# How a helical minibinder meets a DUF3168 protein

The starting design is a 72-residue minibinder that lays its first and third helices against its target, a DUF3168 domain-containing protein from Lachnospiraceae. Every structure and outcome described here is computed, not measured.

Target: MKTAEQAIHDCLWKYLAAKLPVYESRPMKDVGYPFGDFEDFSTGYLATKGRALPQITVNLNIWDKHEKRSNVSAICSHLMDYARGLEKAYGYEVSLRISDSTFTINEDRTVTPSIWRGMVSLVFDIL

Starting binder: GIEFRSDREVRRFLRDLRVFVRKLRMILDDPGEIAEIHAEALEASLEYRDREDFSEYLDRRFREVVEEVRRR

Predicted complex (target, then binder):
């Protein structure tokens, strides 16, 4: 049986892999664009008097070429929409915490031409 | 308020509310207290057009309840 973290990972992976190449971590070699990678997952708990509500935080990136900012924006926006609608992840009932989930798009100018990075952060409550 | 919502939007508001109540049950024991907060949130939902704004309200309200429980 999957852990809640793995269940959320697998749902996100399946969704993104249908749109673009996806990697468990940023590739060490040039794999072309677009692509996505998972940066990290963390499990936290909201604890009160012997009770705990587990939360999963996911950070991931969407990358594309200089001329493709709009594609990064679209993929991030669609991922947010998918996450907002996700109700079950394998055996877990889940809910995105919309107020704590966000994406930003940043230009990476360490290369020429520059590239775009969509930085996505998603927080899920496990019910 | 509600007459401006599509069926799909109504379902999403109701689901958000159901999830909120479920989360309350994970941290509160008293059904009466849960029912009061549920009714409060239902009334509040009439003040929001945007699902994201209502979800933000619910998240804030849930955090307030957690803080209150921790003080008991």
């Amino acid at each position: 049986m999957k852990t809640a973290e793995q269940a959320i990972h697998d749902c996100l992976w399946k969704y993104l892999a249908a749109k673009l190449p996806v990697y468990e971590s940023r590739p060490m070699k040039d794999v072309g664009y677009p692509f996505g990678d998972f940066e990290d997952f963390s499990t936290g708990y909201l604890a009160t008097k012997g009770r705990a509500l587990p939360q999963i935080t996911v950070n991931l990136n969407i990358w594309d070429k200089h001329e493709k900012r709009s594609n990064v924006s679209a993929i991030c926006s669609h991922l947010m929409d998918y996450a907002r609608g996700l109700e079950k992840a394998y055996g877990y009932e889940v809910s995105l915490r919309i107020s704590d989930s966000t994406f930003t798009i940043n230009e990476d100018r360490t290369v020429t031409p520059s590239i775009w990075r969509g930085m996505v952060s998603l927080v899920f409550d496990i019910l | 308020g509600i007459e401006f919502r599509s069926d799909r939007e109504v379902r999403r508001f109701l689901r958000d509310l159901r999830v909120f109540v479920r989360k309350l049950r994970m941290i509160l024991d008293d059904p009466g207290e849960i029912a009061e907060i549920h009714a409060e949130a239902l009334e509040a939902s009439l003040e929001y057009r945007d699902r994201e704004d209502f979800s933000e309200y619910l998240d804030r309200r849930f955090r307030e309840v957690v803080e209150e429980v921790r003080r008991r």

Helix 1 runs past the target's Glu87, Glu93, Asp125 and Leu127. Helix 3 stretches from the target's Arg84, across Arg97 to Ser99, and on to Leu46 and Thr48. Each trial mutates the running best, initially this design.

## The region around target Arg84 and the loop after helix 1

Trial 1 is R51L. Binder Arg51 hydrogen-bonds to the backbone of target Arg84, bringing two positive charges close together. Scoring R51L suggests far better predicted binding, and it is carried forward. The leucine only grazes Arg84, while binder Arg8 and Arg12 gain salt bridges to target Asp81 and binder Arg72 loses a backbone hydrogen bond to target Lys49. Relief of repulsion may let helix 1 settle, although Arg12 now approaches Arg84 itself.

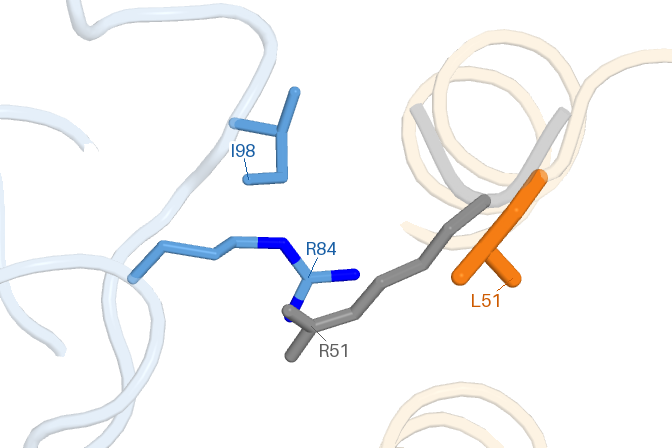
R51L beside target Arg84 and Ile98, with the old side chain gray, the new one orange and target residues blue. Only one of the repeated predictions is pictured each time, with dashes for its possible hydrogen bonds; the discussion ignores those that don't recur across predictions.

Trial 2, D29P, changes a loop aspartate that pairs with target Arg51 in the starting design but has no stable partner in the running best. The complex is predicted to be far looser. Proline finds no partner either, so contacts do not explain this; its rigid ring may distort the loop.

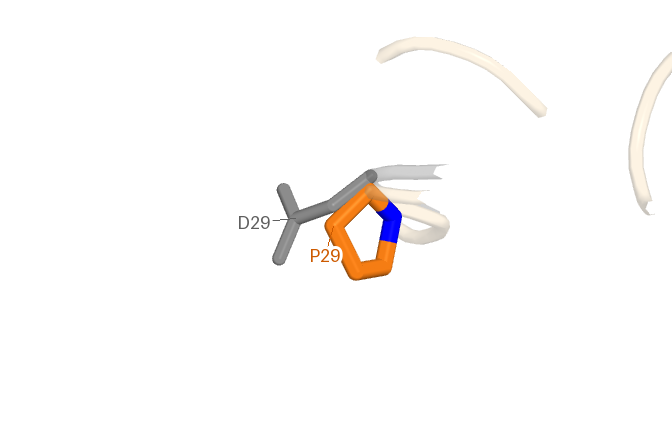
D29P, with the old binder laid onto the new pose and no target residue near enough to draw.

## Helix 1 and the target's acidic residues

Trial 3 is R15H. Binder Arg15 forms salt bridges with target Glu87 and Glu93 and a hydrogen bond to the Val94 backbone. R15H is computed to be unfavorable for binding. Histidine keeps only the packing against Glu87, probably because it is shorter and mostly uncharged.

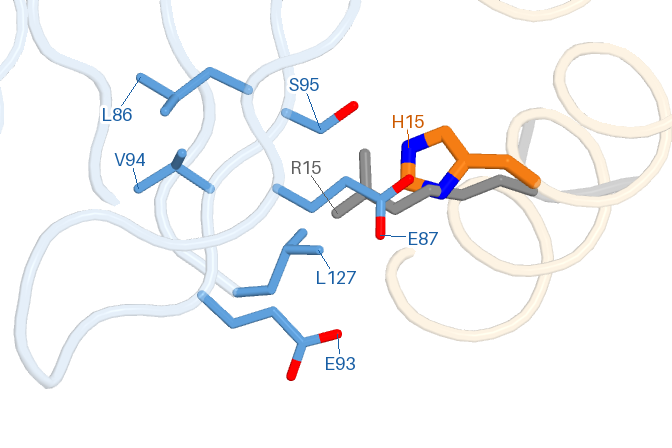
R15H with target Glu87, Glu93 and Val94.

Trial 4 pairs R8Y with M26Y. Binder Arg8 bridges to target Asp81, and binder Met26 rests on target Leu53. The predicted call is reduced binding. Tyr26 still meets Leu53, but Tyr8 merely brushes target Gly85, and binder Arg12 also loses its bridge to Asp81. Lost charge pairing is a plausible cause, though neither mutation is tested alone.

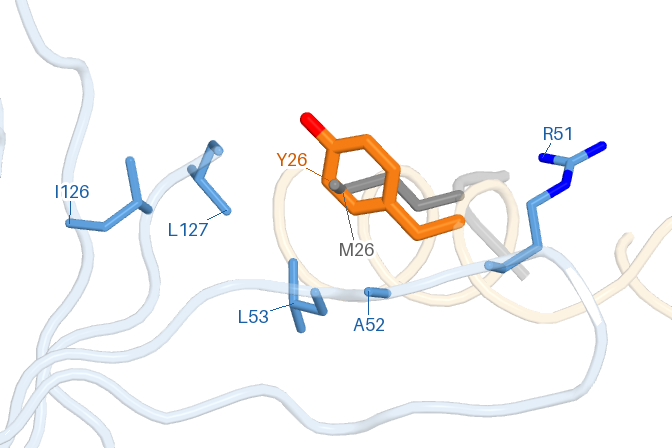
M26Y with target Arg51, Leu53 and Leu127.

Trial 5 combines R12H and E56Q. Binder Arg12 bridges to target Asp81 and lies against Arg84, while binder Glu56 touches target Ser99. For this pair, the prediction is essentially no effect, and neither is kept. His12 and Gln56 preserve the packing, and binder Arg8 adds a hydrogen bond to the Asp81 backbone. That may help offset the lost bridge and some lost polar contacts on helix 3.

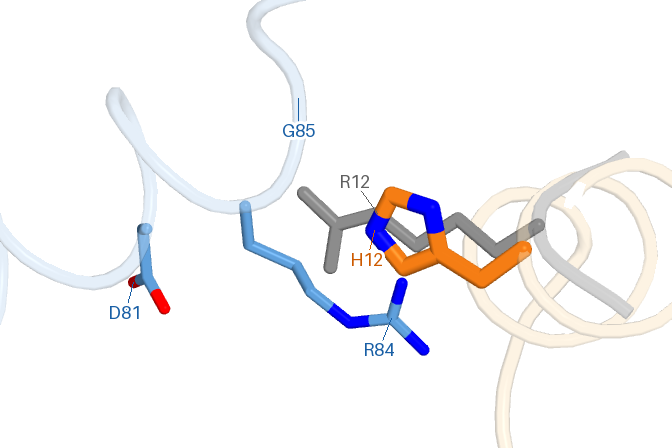
R12H with target Asp81, Arg84 and Gly85.

Trial 6 repeats R12H alongside K23N. Binder Lys23 lies across target Leu53 and Leu127 and forms a salt bridge with Asp125. Scoring the pair predicts far poorer binding. The binder can no longer be placed reliably. Since R12H is tolerated in trial 5, suspicion falls on asparagine, which lacks lysine's reach and charge.

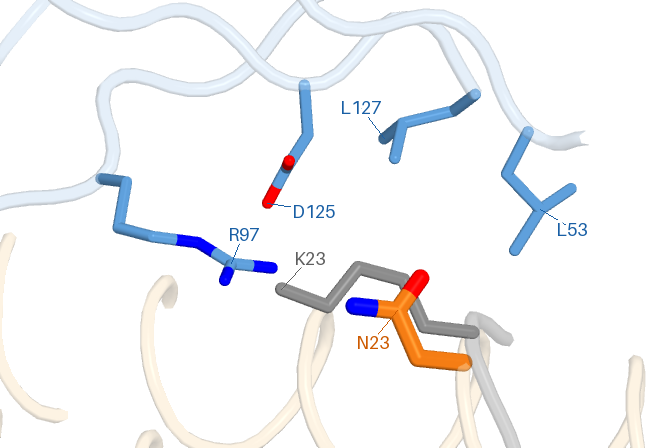
K23N with target Leu53, Arg97, Asp125 and Leu127.

Trial 7 joins R15H with K23R, altering the binder's links to target Glu87, Glu93 and Asp125. The modelled complex is far looser than with the running best. His15 hydrogen-bonds to Glu87. Arg23 keeps the Asp125 bridge and reaches target Ser95 and Leu96, while both bridges to target Asp81 disappear. The drop exceeds that of R15H alone, so the bulkier arginine may be shifting helix 1.

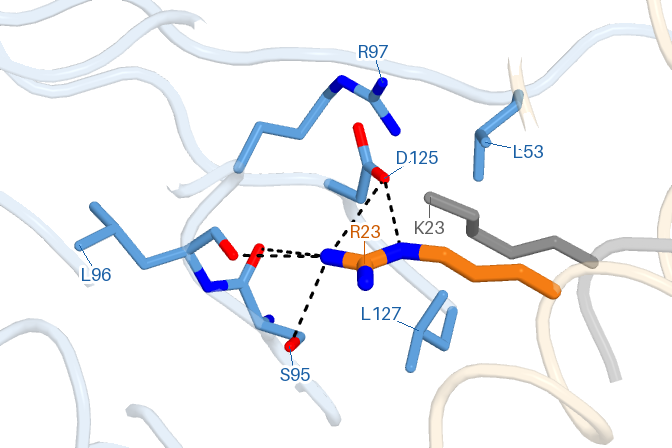
K23R with target Ser95, Leu96, Arg97 and Asp125.

## Target Ile98, Ser99 and the leucine patch

Trial 8 makes I27Q and D59T. Binder Ile27 only skims target Thr48, whereas binder Asp59 hydrogen-bonds to target Ser99 and the backbone of Ile98 and Ser99. The pair is predicted to be strongly unfavorable. No dependable pose emerges. Threonine probably cannot reproduce the carboxylate's hydrogen bonds, but I27Q could also contribute.

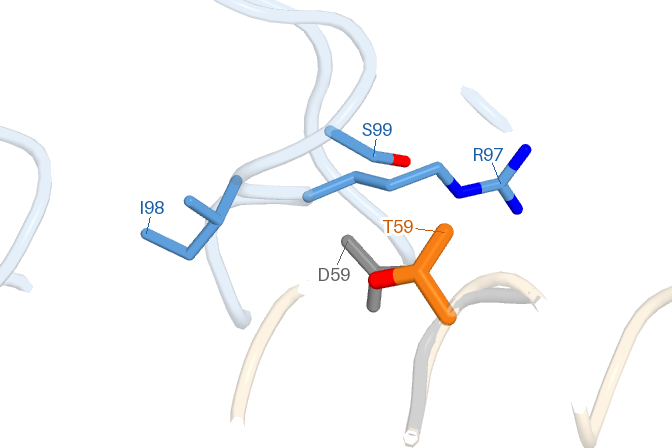
D59T, laid onto the earlier design's pose, with target Arg97, Ile98 and Ser99.

Trial 9, E52L, replaces a glutamate that pairs with target Arg84. The prediction is weaker binding. Leucine settles against target Ile98, and binder Arg8 and Arg12 lose their bridges to target Asp81. The nonpolar contact apparently cannot repay the lost charge pairs.

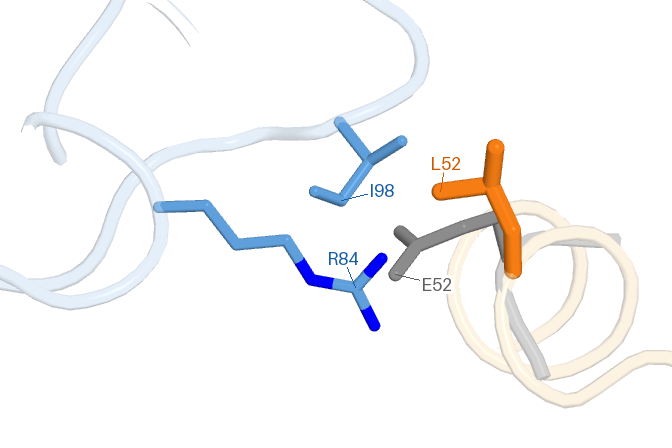
E52L with target Arg84 and Ile98.

Trial 10 is F62A, at a phenylalanine that covers target Leu46 and Leu53. Its computed effect is unfavorable. Alanine makes no lasting contact, presumably because a methyl group cannot reach this hydrophobic patch.

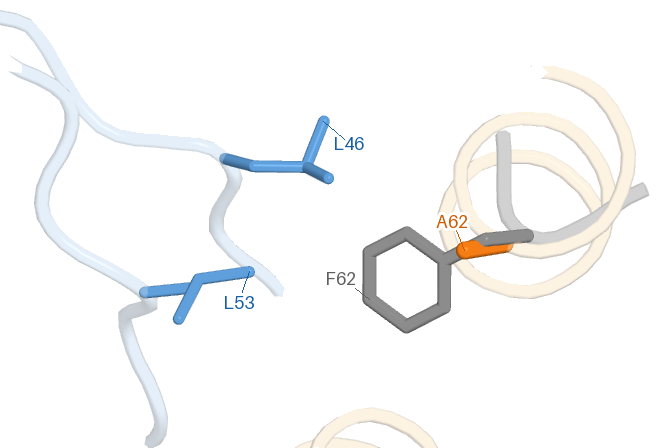
F62A with target Leu46 and Leu53.

Trial 11, M26I, changes the methionine resting on target Leu53. Scoring predicts roughly unchanged binding, so methionine stays. Isoleucine gives up that packing, while its backbone hydrogen-bonds to target Arg51, perhaps an even trade.

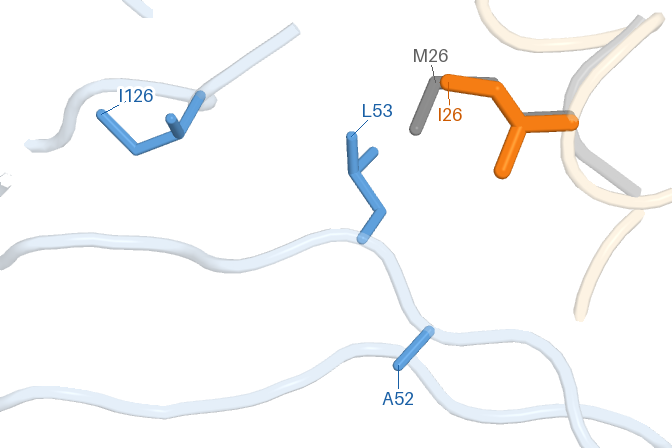
M26I with target Ala52, Leu53 and Ile126.

## The N-terminal half of helix 1

Trial 12, R8G, removes a side chain that bridges to target Asp81. The complex is expected to be looser. Glycine has no stable contact, and the bridge from binder Arg12 goes too. Arg8 seems to hold this end of the helix in place.

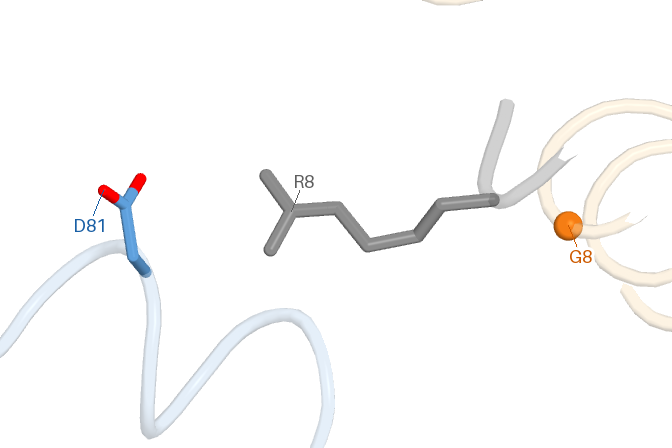
R8G with target Asp81.

Trial 13, R15N, returns to the arginine that pairs with target Glu87 and Glu93. R15N is predicted to be about neutral and is not kept. Asparagine hardly reaches Glu87, but binder Arg18 picks up Glu93. This compensation, absent with histidine, may explain why the two replacements differ.

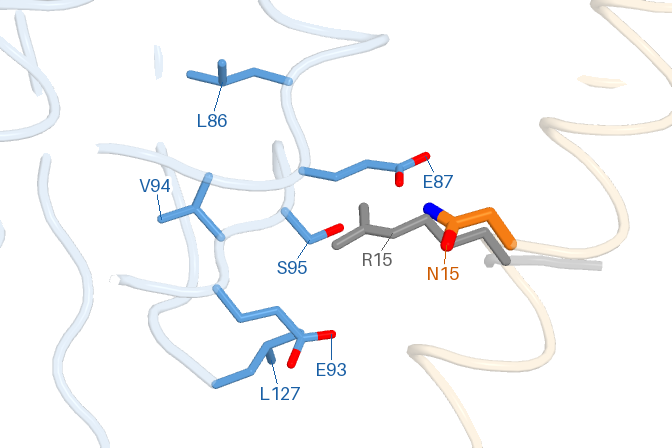
R15N with target Glu87, Glu93 and Val94.

Trial 14 combines R8H and D16E. Binder Arg8 pairs with target Asp81, and binder Asp16 with target Arg84. The predicted call is greatly reduced binding. Glu16 keeps its bridge, but both Asp81 bridges vanish and binder Val19 leaves target Ser95. Losing Arg8 likely explains part of this, and the longer glutamate may displace the helix.

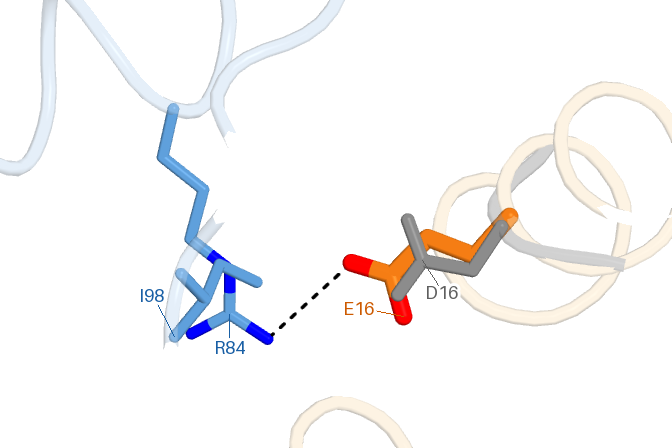
D16E with target Arg84 and Ile98.

## Helix 3 and the binder's loops

Trial 15 makes E56R and R63D. Binder Glu56 touches target Ser99, and binder Arg63 bridges to target Asp100 while sitting near the like-charged Arg97. The computed effect is favorable, and both mutations are carried forward. Arg56 lies against target Ile98, and Asp63 pairs with Arg97. Turning repulsion into attraction is a likely reason, though the two contributions cannot be separated.

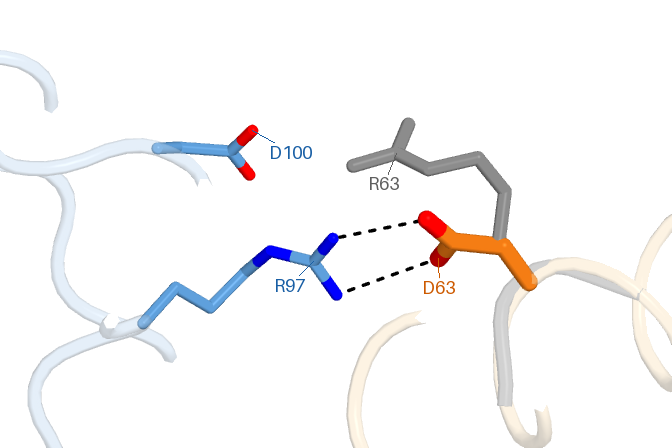
R63D with target Arg97 and Asp100.

Trial 16 pairs S55L with R72E. Binder Ser55 hydrogen-bonds to target Arg84, and binder Arg72 has no regular partner. Scoring predicts poorer binding. Leu55 meets target Ile98, Glu72 stays free, and helix 1 loses its bridges to target Asp81 and the one from Arg15 to target Glu93. As with E52L, trading a polar link to Arg84 for leucine may shift the binder, although R72E could contribute.

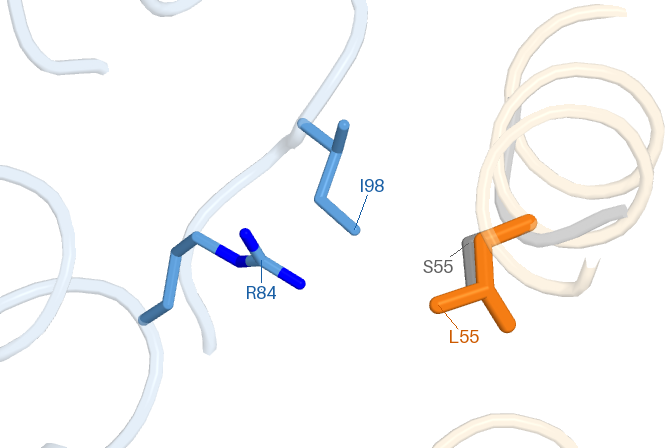
S55L with target Arg84 and Ile98.

Trial 17 combines M26R and D29P. In the running best, Met26 rests on target Leu53 and Leu127, and Asp29 bridges to target Arg51. The complex is predicted to be far looser, with no trustworthy pose. Proline alone is very costly in trial 2 and may suffice here, so the effect of a charge at position 26 remains uncertain.

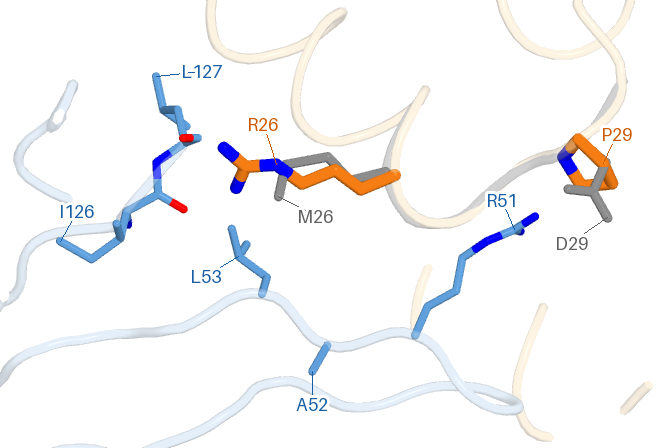
M26R and D29P, laid onto the earlier design's pose, with target Arg51, Leu53 and Leu127.

## The whole interface

The best design in the series carries R51L, E56R and R63D. It is predicted to bind far better than the start, with a confidently modelled interface.

Final binder: GIEFRSDREVRRFLRDLRVFVRKLRMILDDPGEIAEIHAEALEASLEYRDLEDFSRYLDRRFDEVVEEVRRR

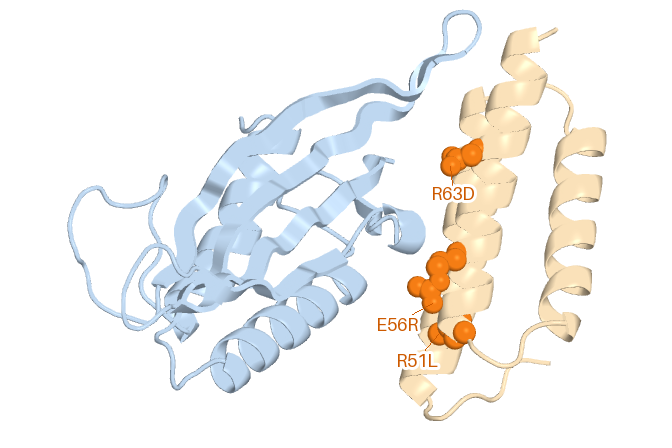
The final complex, target pale blue and binder pale orange, with side chains that differ from the start as orange spheres.

On helix 1, the predictions favor arginine at position 8 for target Asp81 and lysine at 23 for target Asp125 and its neighboring leucines. Binder positions 12, 15 and 26 accept some replacements, apparently when other contacts compensate.

On helix 3, they favor leucine at 51, with polar partners for target Arg84 in binder Glu52 and Ser55. A large hydrophobic side chain at 62 covers target Leu46 and Leu53. Binder Asp59 suits target Ser99, and binder Asp63, together with Arg56, suits the surface around target Arg97. The evidence for positions 12, 23, 55, 56, 59 and 63 comes only from paired mutations.

The predictions argue against proline at 29, histidine at 15, leucine in place of the polar partners of target Arg84, and changes that pull helix 1 away from target Asp81.